Sequence swaps in a minibinder against copper resistance protein C

The target was copper resistance protein C from Methylococcales.

Target sequence: MKFNFHKIVLSLVMLSPLMAIHQLHAEGVLLAGQPQDNAVINNFDGKISLSFSGNVSERTPSLLVVDSKGTRVDNKDVTLEIGPRSKLMATTPKLSAGAYVIRYRVVTEDGLIVSGIRRFTIKN

Starting binder: EKRVILRGKIFIEKDGEKKEYPFILDVPESEVDKVVELLENAITEAALKGVKPDMVFKPKPPKNAKEPSKEGYPEISLEDLIEFIKSQ

Modelled complex:
């Protein structure tokens, strides 16, 4: 029985044999978070927590929040809790209703830089 | 000047289809932090337009480690990569 993955990749195979060797997946690093991605929130408590599937390095973690105009609105207070599931934590002041983007960066222990996006909306 | 290879992928979900875009950047080592920040600003701008880009990459390992810098990953200029991200 051949791997069904190889059958799918064969439609792309003219380009792809080394891509299967060097799989980079941002999705697999971020495990969970508050706010949840695309959450709609009535009473945002100003607390952001992102949990990762493994331990991450203390090197250059980053988290910021921008509003729909691209203005940074977080308190610039990101902290990293090291552990089997490391956490980035940050706060915002009281935010008005609107759409917001969280941009985060972590570095895994094997040196992979992962930059990602989460979105949330405050209704009131 | 010492140069490094930033090898990465950008993941974009659009119209229910998830696509990945591999890339290689060749940059001065002293500029790596600036390059990462410029790319992160670009994915933030794309996210404000409703696209969901994510990005992973790894600097070239120390010079004693062999890395196939061109295998399966197209080399692109930083300017072209930023324009690609922002055009999404």
């Amino acid at each position: 029985m051949k791997f069904n993955f190889h059958k799918i990749v064969l439609s792309l195979v003219m380009l792809s044999p080394l891509m299967a060797i060097h799989q980079l997946h941002a999705e697999g690093v971020l495990l969970a978070g508050q706010p949840q991605d695309n959450a709609v929130i009535n009473n945002f408590d100003g607390k952001i927590s992102l949990s990762f599937s493994g331990n991450v390095s203390e090197r250059t973690p980053s988290l910021l929040v921008v509003d729909s105009k691209g203005t940074r609105v977080d308190n610039k207070d990101v902290t990293l809790e090291i552990g089997p599931r490391s956490k980035l934590m940050a706060t915002t002041p009281k935010l008005s209703a609107g759409a917001y983007v969280i941009r985060y960066r972590v570095v895994t222990e094997d040196g992979l830089i992962v930059s990602g996006i989460r979105r949330f909306t405050i209704k009131n | 000047e010492k140069r490094v290879i930033l090898r990465g992928k950008i993941f974009i979900e659009k119209d229910g289809e998830k696509k990945e875009y591999p890339f290689i950047l060749d940059v001065p080592e002293s500029e790596v932090d600036k390059v990462v920040e410029l790319l992160e600003n670009a994915i933030t701008e794309a996210a404000l337009k409703g696209v969901k880009p994510d990005m992973v990459f790894k600097p070239k390992p120390p010079k004693n480690a062999k890395e196939p810098s061109k295998e399966g990953y197209p080399e692109i200029s930083l300017e072209d990569l930023i324009e690609f991200i922002k055009s999404q």

All structures, and the effect of every swap, were inferred from computational predictions rather than measured.

Trial 1 made F57W in the binder's third strand, and it underperformed the starting design in silico. Like the phenylalanine, the tryptophan lay against target I113 and shared a backbone hydrogen bond with it. However, the pose shifted, and binder D54 lost its hydrogen bond to the backbone of target I117. The larger ring may have been hard to fit without moving the strand. The starting design remained the current lead.

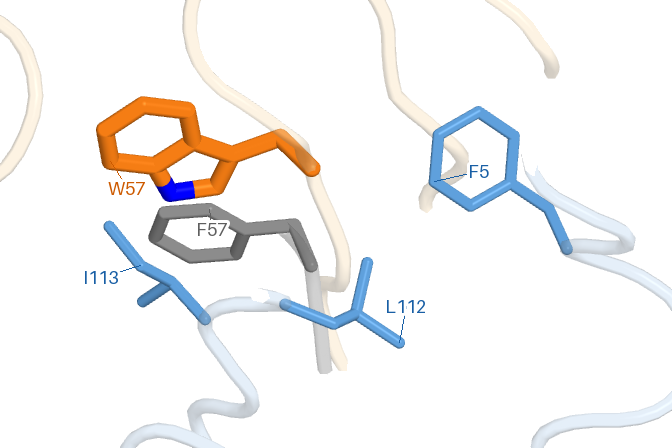
F57W beside target F5, L112 and I113, with the old side chain in gray, the new one in orange and target residues in blue. Throughout, dashed lines are the polar contacts of just the one model drawn; the discussion ignores those that don't recur across predictions.

Trial 2 put T44D into the first helix, and the predicted effect was strongly negative. The threonine had only grazed target V66, R103 and I117, yet with aspartate the binder could not be placed reliably. A charge held on a short side chain near hydrophobic residues may have lost too much contact with water. The swap was dropped.

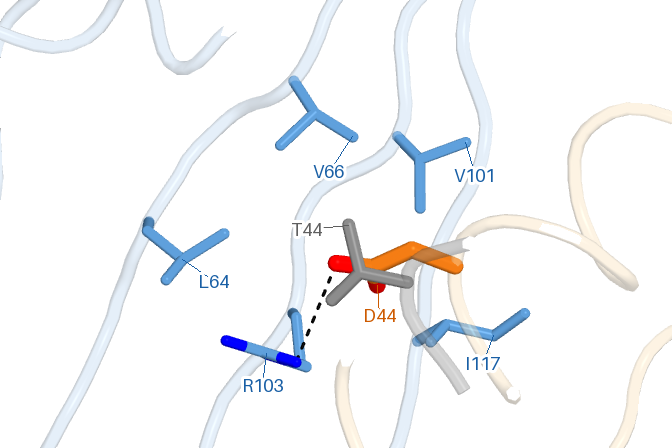
T44D with target L64, V66, V101, R103 and I117.

In trial 3, F11L in the first strand made the modelled interaction weaker. The phenylalanine had rested on target H25, whereas leucine found no lasting partner, perhaps for lack of a broad aromatic face. As the pose shifted, binder A47 gained a backbone hydrogen bond to target R119, and binder D54 lost its bond to target I117. F11 stayed.

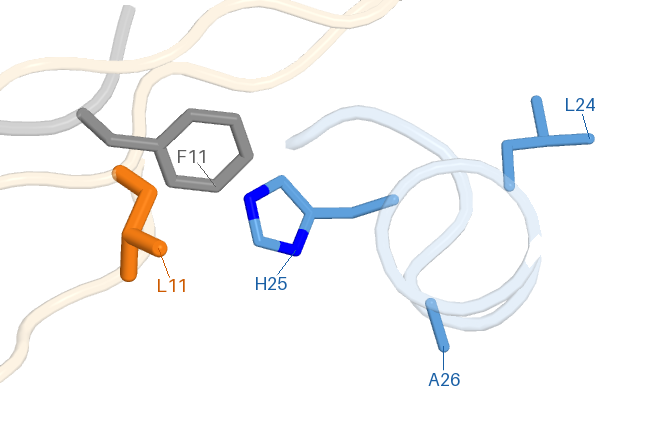
F11L near target L24, H25 and A26.

Trial 4, E20I in the second strand, left predicted affinity about the same. Neither side chain made a persistent contact with the target, which probably explains the indifference. The swap was not kept.

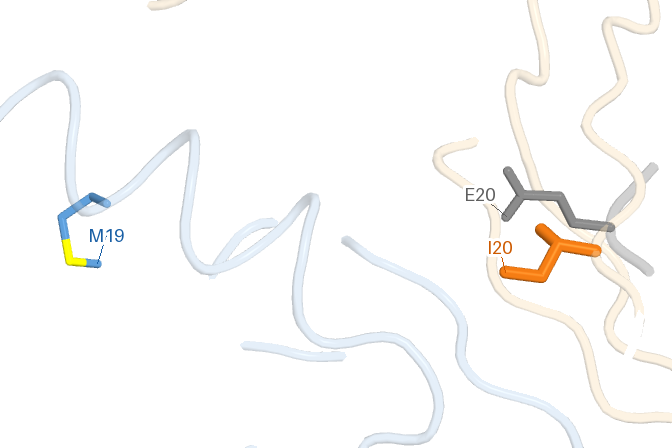
E20I shown with target M19.

Trial 5 combined swaps in the second and third strands, K18A/F57K, and was expected to reduce affinity sharply. Binder position 18 had no stable contact before or after. Position 57 lost both its packing and its backbone pairing with target I113, and the binder took up a different pose. A charge facing that hydrophobic side chain was the likelier cause, though neither swap was tested alone. Both were discarded.

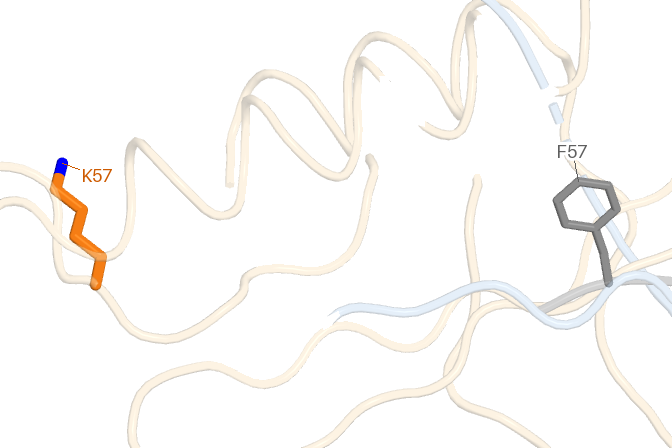
F57K, with the old binder laid onto the new pose and no target residue close enough to draw.

Trial 6 made F57L, which outperformed the current lead in silico. Leucine preserved the backbone hydrogen bond and side-chain contact with target I113. Nearby, binder V56 gained packing against target L112, while binder P59 came off target I113. Together with the tryptophan result, this suggested that a smaller hydrophobic residue let the paired strands sit together more comfortably. The F57L design became the current lead.

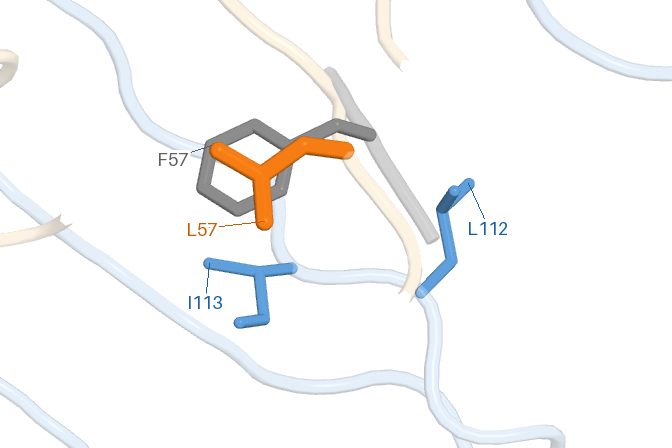
F57L next to target L112 and I113.

Trial 7 introduced D54P in the third strand, with a negative predicted effect. The aspartate had brushed target Y104 and S115 to I117, and proline kept no steady contact. In the shifted pose, binder V4 and I5 reached target M14 and L15, but binder E40 lost its salt bridge to target R103 and its packing against R105. The backbone hydrogen bond from binder V51 to target R119 also went. Proline restricts the backbone and lacks an amide hydrogen, so it may have distorted the strand. It was not retained.

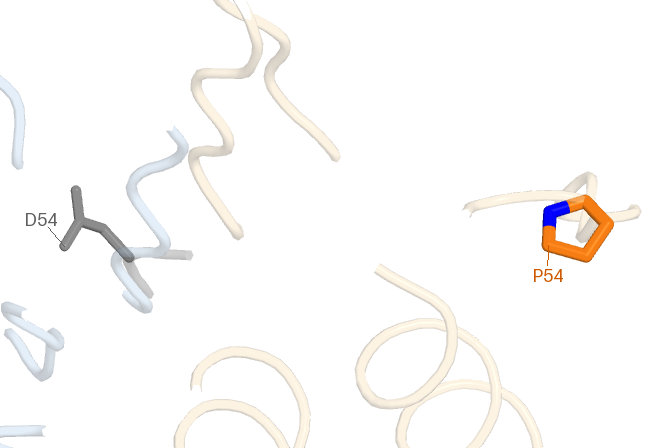
D54P, with the old binder overlaid on the new pose and no target residue within drawing range.

With E40I in the first helix, trial 8 made the modelled interaction much weaker. The glutamate had formed salt bridges with target R103 and R105, a hydrogen bond to S115 and a backbone hydrogen bond to R103, while lying against all three. With isoleucine, no dependable pose emerged. A hydrocarbon side chain presumably could not satisfy this charged, polar patch, and the swap was rejected.

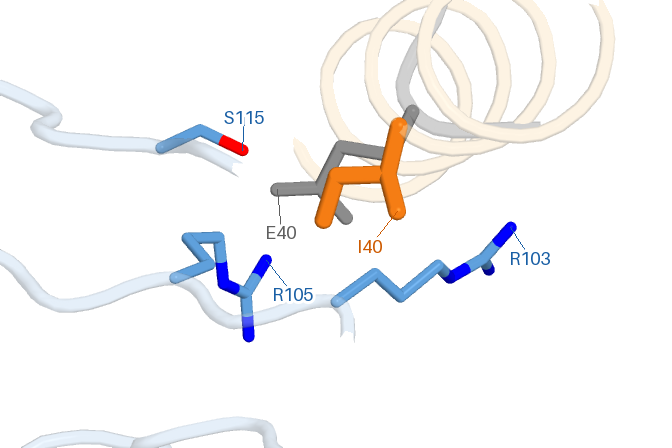
E40I with target R103, R105 and S115.

Trial 9 tested M55V in the third strand, and it underperformed in silico. The backbone hydrogen bond with target S115 survived, but the side-chain contact did not. Binder L57 also stopped packing against target I113, while binder K58 and P59 picked up target L112 and I113, respectively. Valine branches close to the backbone and may have nudged its neighbours out of place. The current lead was unchanged.

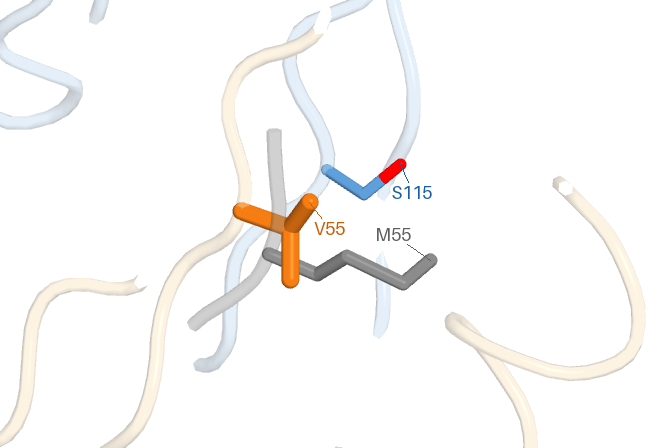
M55V beside target S115.

Trial 10 made E40D, and the predicted effect was positive. Aspartate kept the salt bridges to target R103 and R105 and the hydrogen bond to S115, giving up the packing against S115 and the backbone bond to R103. Along the helix, binder V36 now lay against target R105, binder E37 formed a salt bridge with the same arginine, and the backbone of binder A47 bonded to target R119. The shorter acid may have let the helix settle closer while preserving the charge pairing. E40D joined F57L in the current lead.

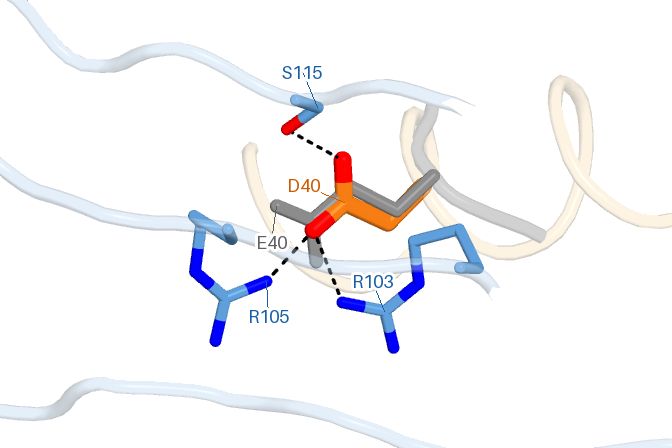
E40D with target R103, R105 and S115.

In trial 11, M55L performed about as well in silico as the current lead. Leucine held the backbone bond to target S115 without packing against it. Binder I43 gained contact with target R103 and S115, and binder V56 lost contact with target V114. Since valine had given up the same S115 packing, that loss alone seemed unlikely to explain trial 9. Methionine was kept.

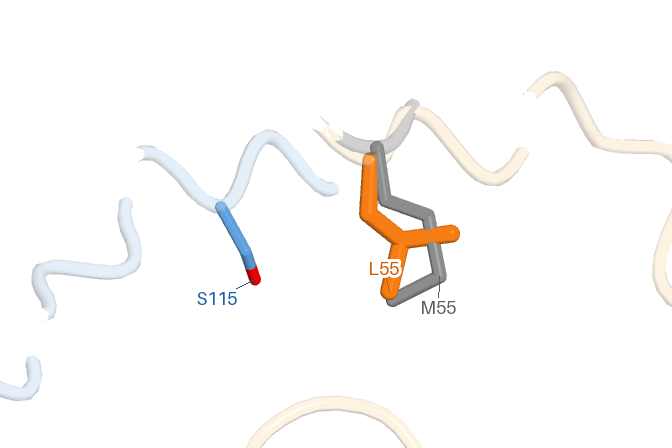
M55L beside target S115.

Trial 12 paired a first-helix swap with a third-strand swap, L48Y/P53E, and underperformed by a wide margin in silico. The leucine had sat against target V66, S68 and V101. Tyrosine kept those contacts, added target D67, and hydrogen-bonded to the backbone of V66 and D67. The glutamate only skimmed target I117, where proline had packed. The pose shifted, binder T44 left target V66, and binder A47 and V51 lost their backbone bonds to target R119. The new bonds apparently did not offset these losses, which either swap could have caused. Neither was carried forward.

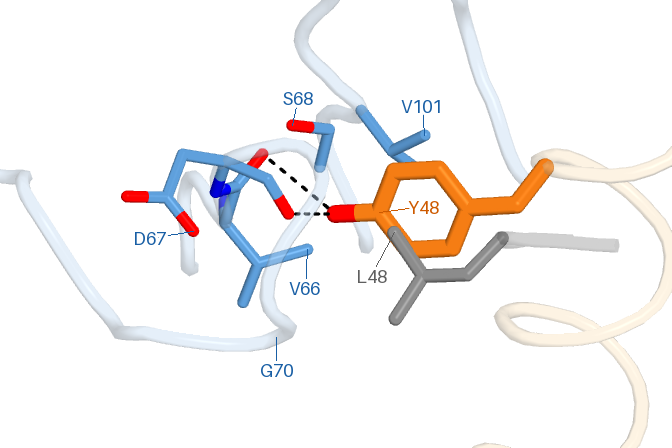
L48Y among target V66, D67, S68, G70 and V101.

Trial 13 made D54L/V56K in the third strand, a pair expected to enhance affinity. Binder position 54 still touched the target only lightly. Lysine at 56 lay against target L112 and V114 as valine had, presumably using its hydrocarbon stem. Binder K52 gained packing against target I117 and binder K58 against target G111, while binder I43 and P59 lost target I117 and I113, respectively. The more positive strand may have suited nearby target E27, but no such salt bridge appeared, and neither swap could be credited alone. Both entered the current lead.

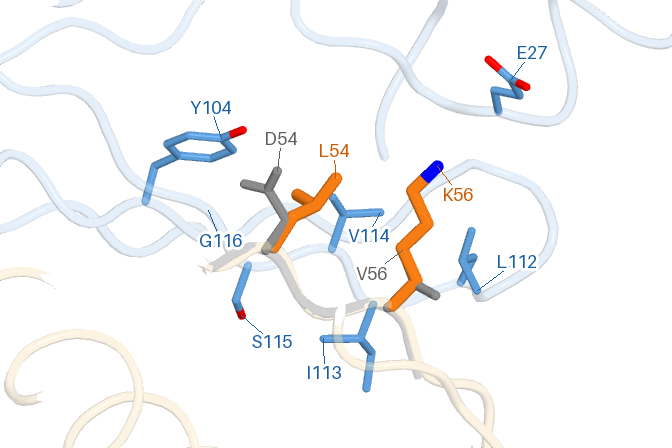
D54L/V56K with target E27, Y104 and L112 through G116.

Trial 14, M55A, had an essentially neutral predicted effect. Alanine lost the side-chain contact with target S115 and retained the backbone hydrogen bond. As with leucine, this suggested that the position contributed mainly through its backbone. The current lead kept M55.

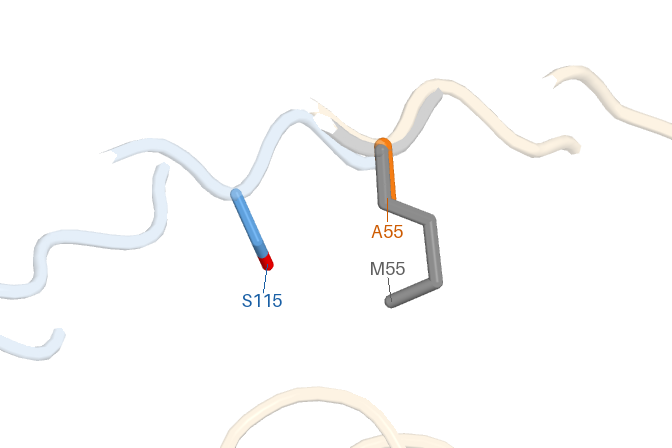
M55A beside target S115.

Trial 15 placed T44E in the first helix, and the modelled interaction was about as strong as before. Glutamate stayed against target V66 and added a salt bridge to target R103. Binder E37 and N41 also engaged that arginine, but binder D40 lost its bridge to it, and binder L48 came off target V66. The arginine seemed largely to have traded partners. Unlike the aspartate tried on the starting design, glutamate may have been long enough to carry its charge clear of the hydrophobic surface. T44 was retained.

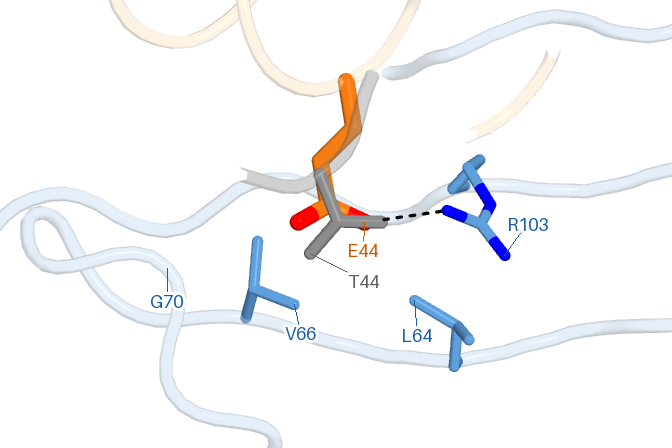
T44E with target L64, V66, G70 and R103.

For trial 16, A47I/K56F, the predicted effect was strongly negative. In the helix, binder A47 had fitted against target V101 and I117 with its backbone bonded to R119, while binder K56 had covered target L112 and V114. The variant gave no trustworthy pose, so its contacts could not be read. Isoleucine may have crowded a space suited to alanine, but the phenylalanine could also have been responsible. Both were dropped.

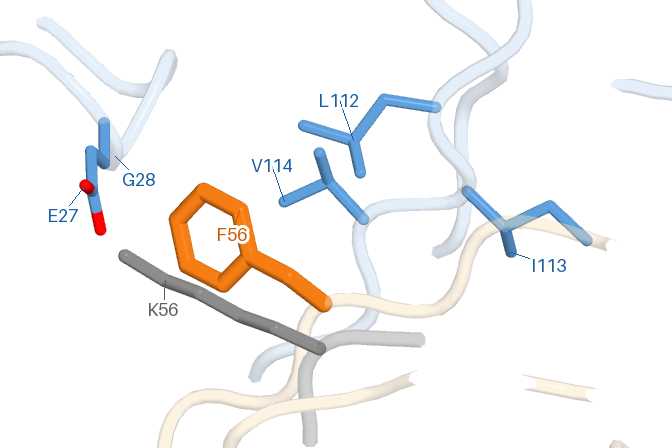
K56F near target E27, G28, L112, I113 and V114.

Trial 17 made K52P/L57F in the third strand, and the modelled interaction became far weaker. Binder K52 had formed a salt bridge with target D37 and leaned on I117, and binder L57 had paired with target I113. The binder moved to a different pose in which neither new residue held a contact. Phenylalanine at 57 had supported strand pairing in the starting design, so suspicion fell more on the proline, although it was not isolated. The current lead stood.

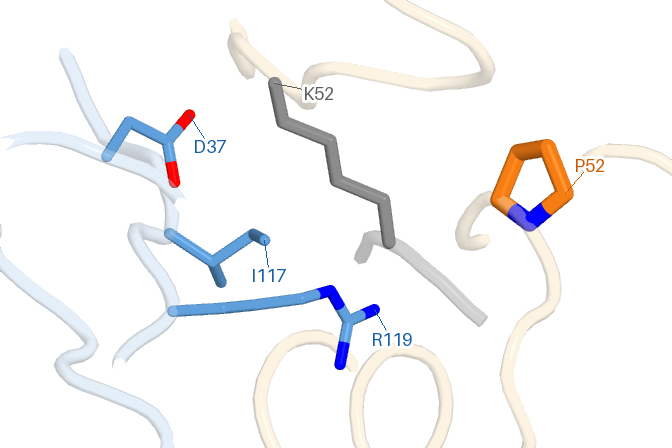
K52P with target D37, I117 and R119.

Trial 18 tested L54E, and expected affinity hardly changed. Glutamate grazed target V114, S115 and G116 as leucine had, losing only a faint contact with Y104. An acid was therefore tolerated here, hinting that the gain in trial 13 did not depend on a hydrophobic residue at binder position 54 or on removing its charge. The swap was not adopted.

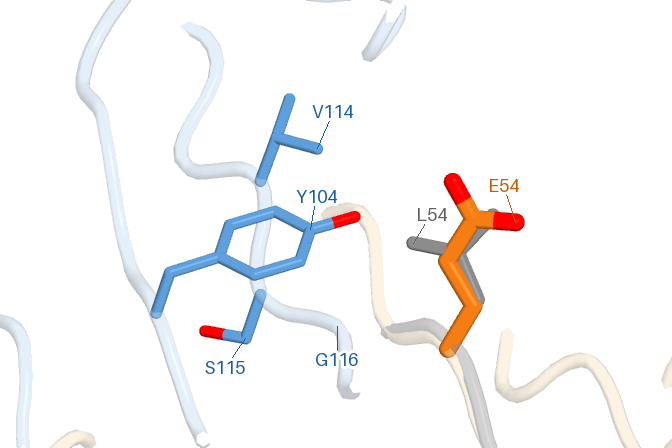
L54E with target Y104, V114, S115 and G116.

The best design was the one from trial 13, carrying E40D/D54L/V56K/F57L. It far outperformed the starting design in silico, and its interface was predicted with confidence.

Final binder: EKRVILRGKIFIEKDGEKKEYPFILDVPESEVDKVVELLDNAITEAALKGVKPLMKLKPKPPKNAKEPSKEGYPEISLEDLIEFIKSQ

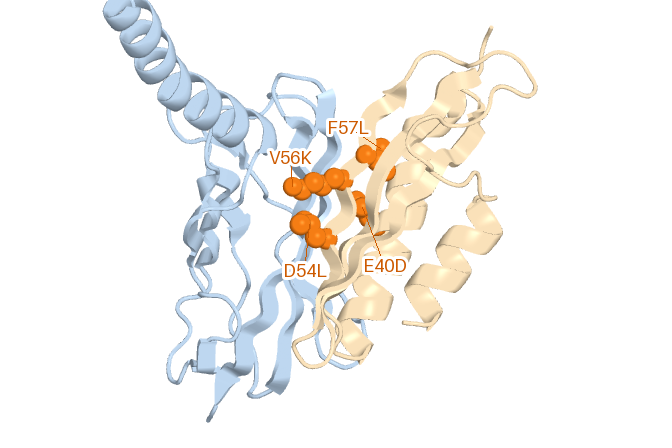
The final complex, with the target in pale blue, the binder in pale orange and side chains that differ from the start as orange spheres.

Against this target, the predictions favored a binder that combined an acidic helix face with a paired strand. On the helix, position 40 needed an acid to meet target R103, R105 and S115, with aspartate preferred to glutamate and with support from binder V36 and E37. Binder T44, A47 and L48 covered the hydrophobic surface of target V66, V101 and I117, and the backbones of binder A47, G50 and V51 held target R119.

On the strand, the favored design paired the backbones of binder positions 55 and 57 with target S115 and I113. Leucine was the best residue tried at 57, while 55 accepted methionine, leucine or alanine. Binder K52 met target D37, binder P53 rested on target I117, and binder K56 and K58 lay along the target strand around L112. Position 54 tolerated either leucine or an acid.

The predictions argued against isoleucine at binder position 40, aspartate at 44, proline at 54, valine at 55, tryptophan at 57 and, in the starting design, leucine at 11. With less certainty, because they were tried only in pairs, they also disfavored bulkier residues at 47 and 48, proline at 52, glutamate at 53, phenylalanine at 56 and lysine at 57.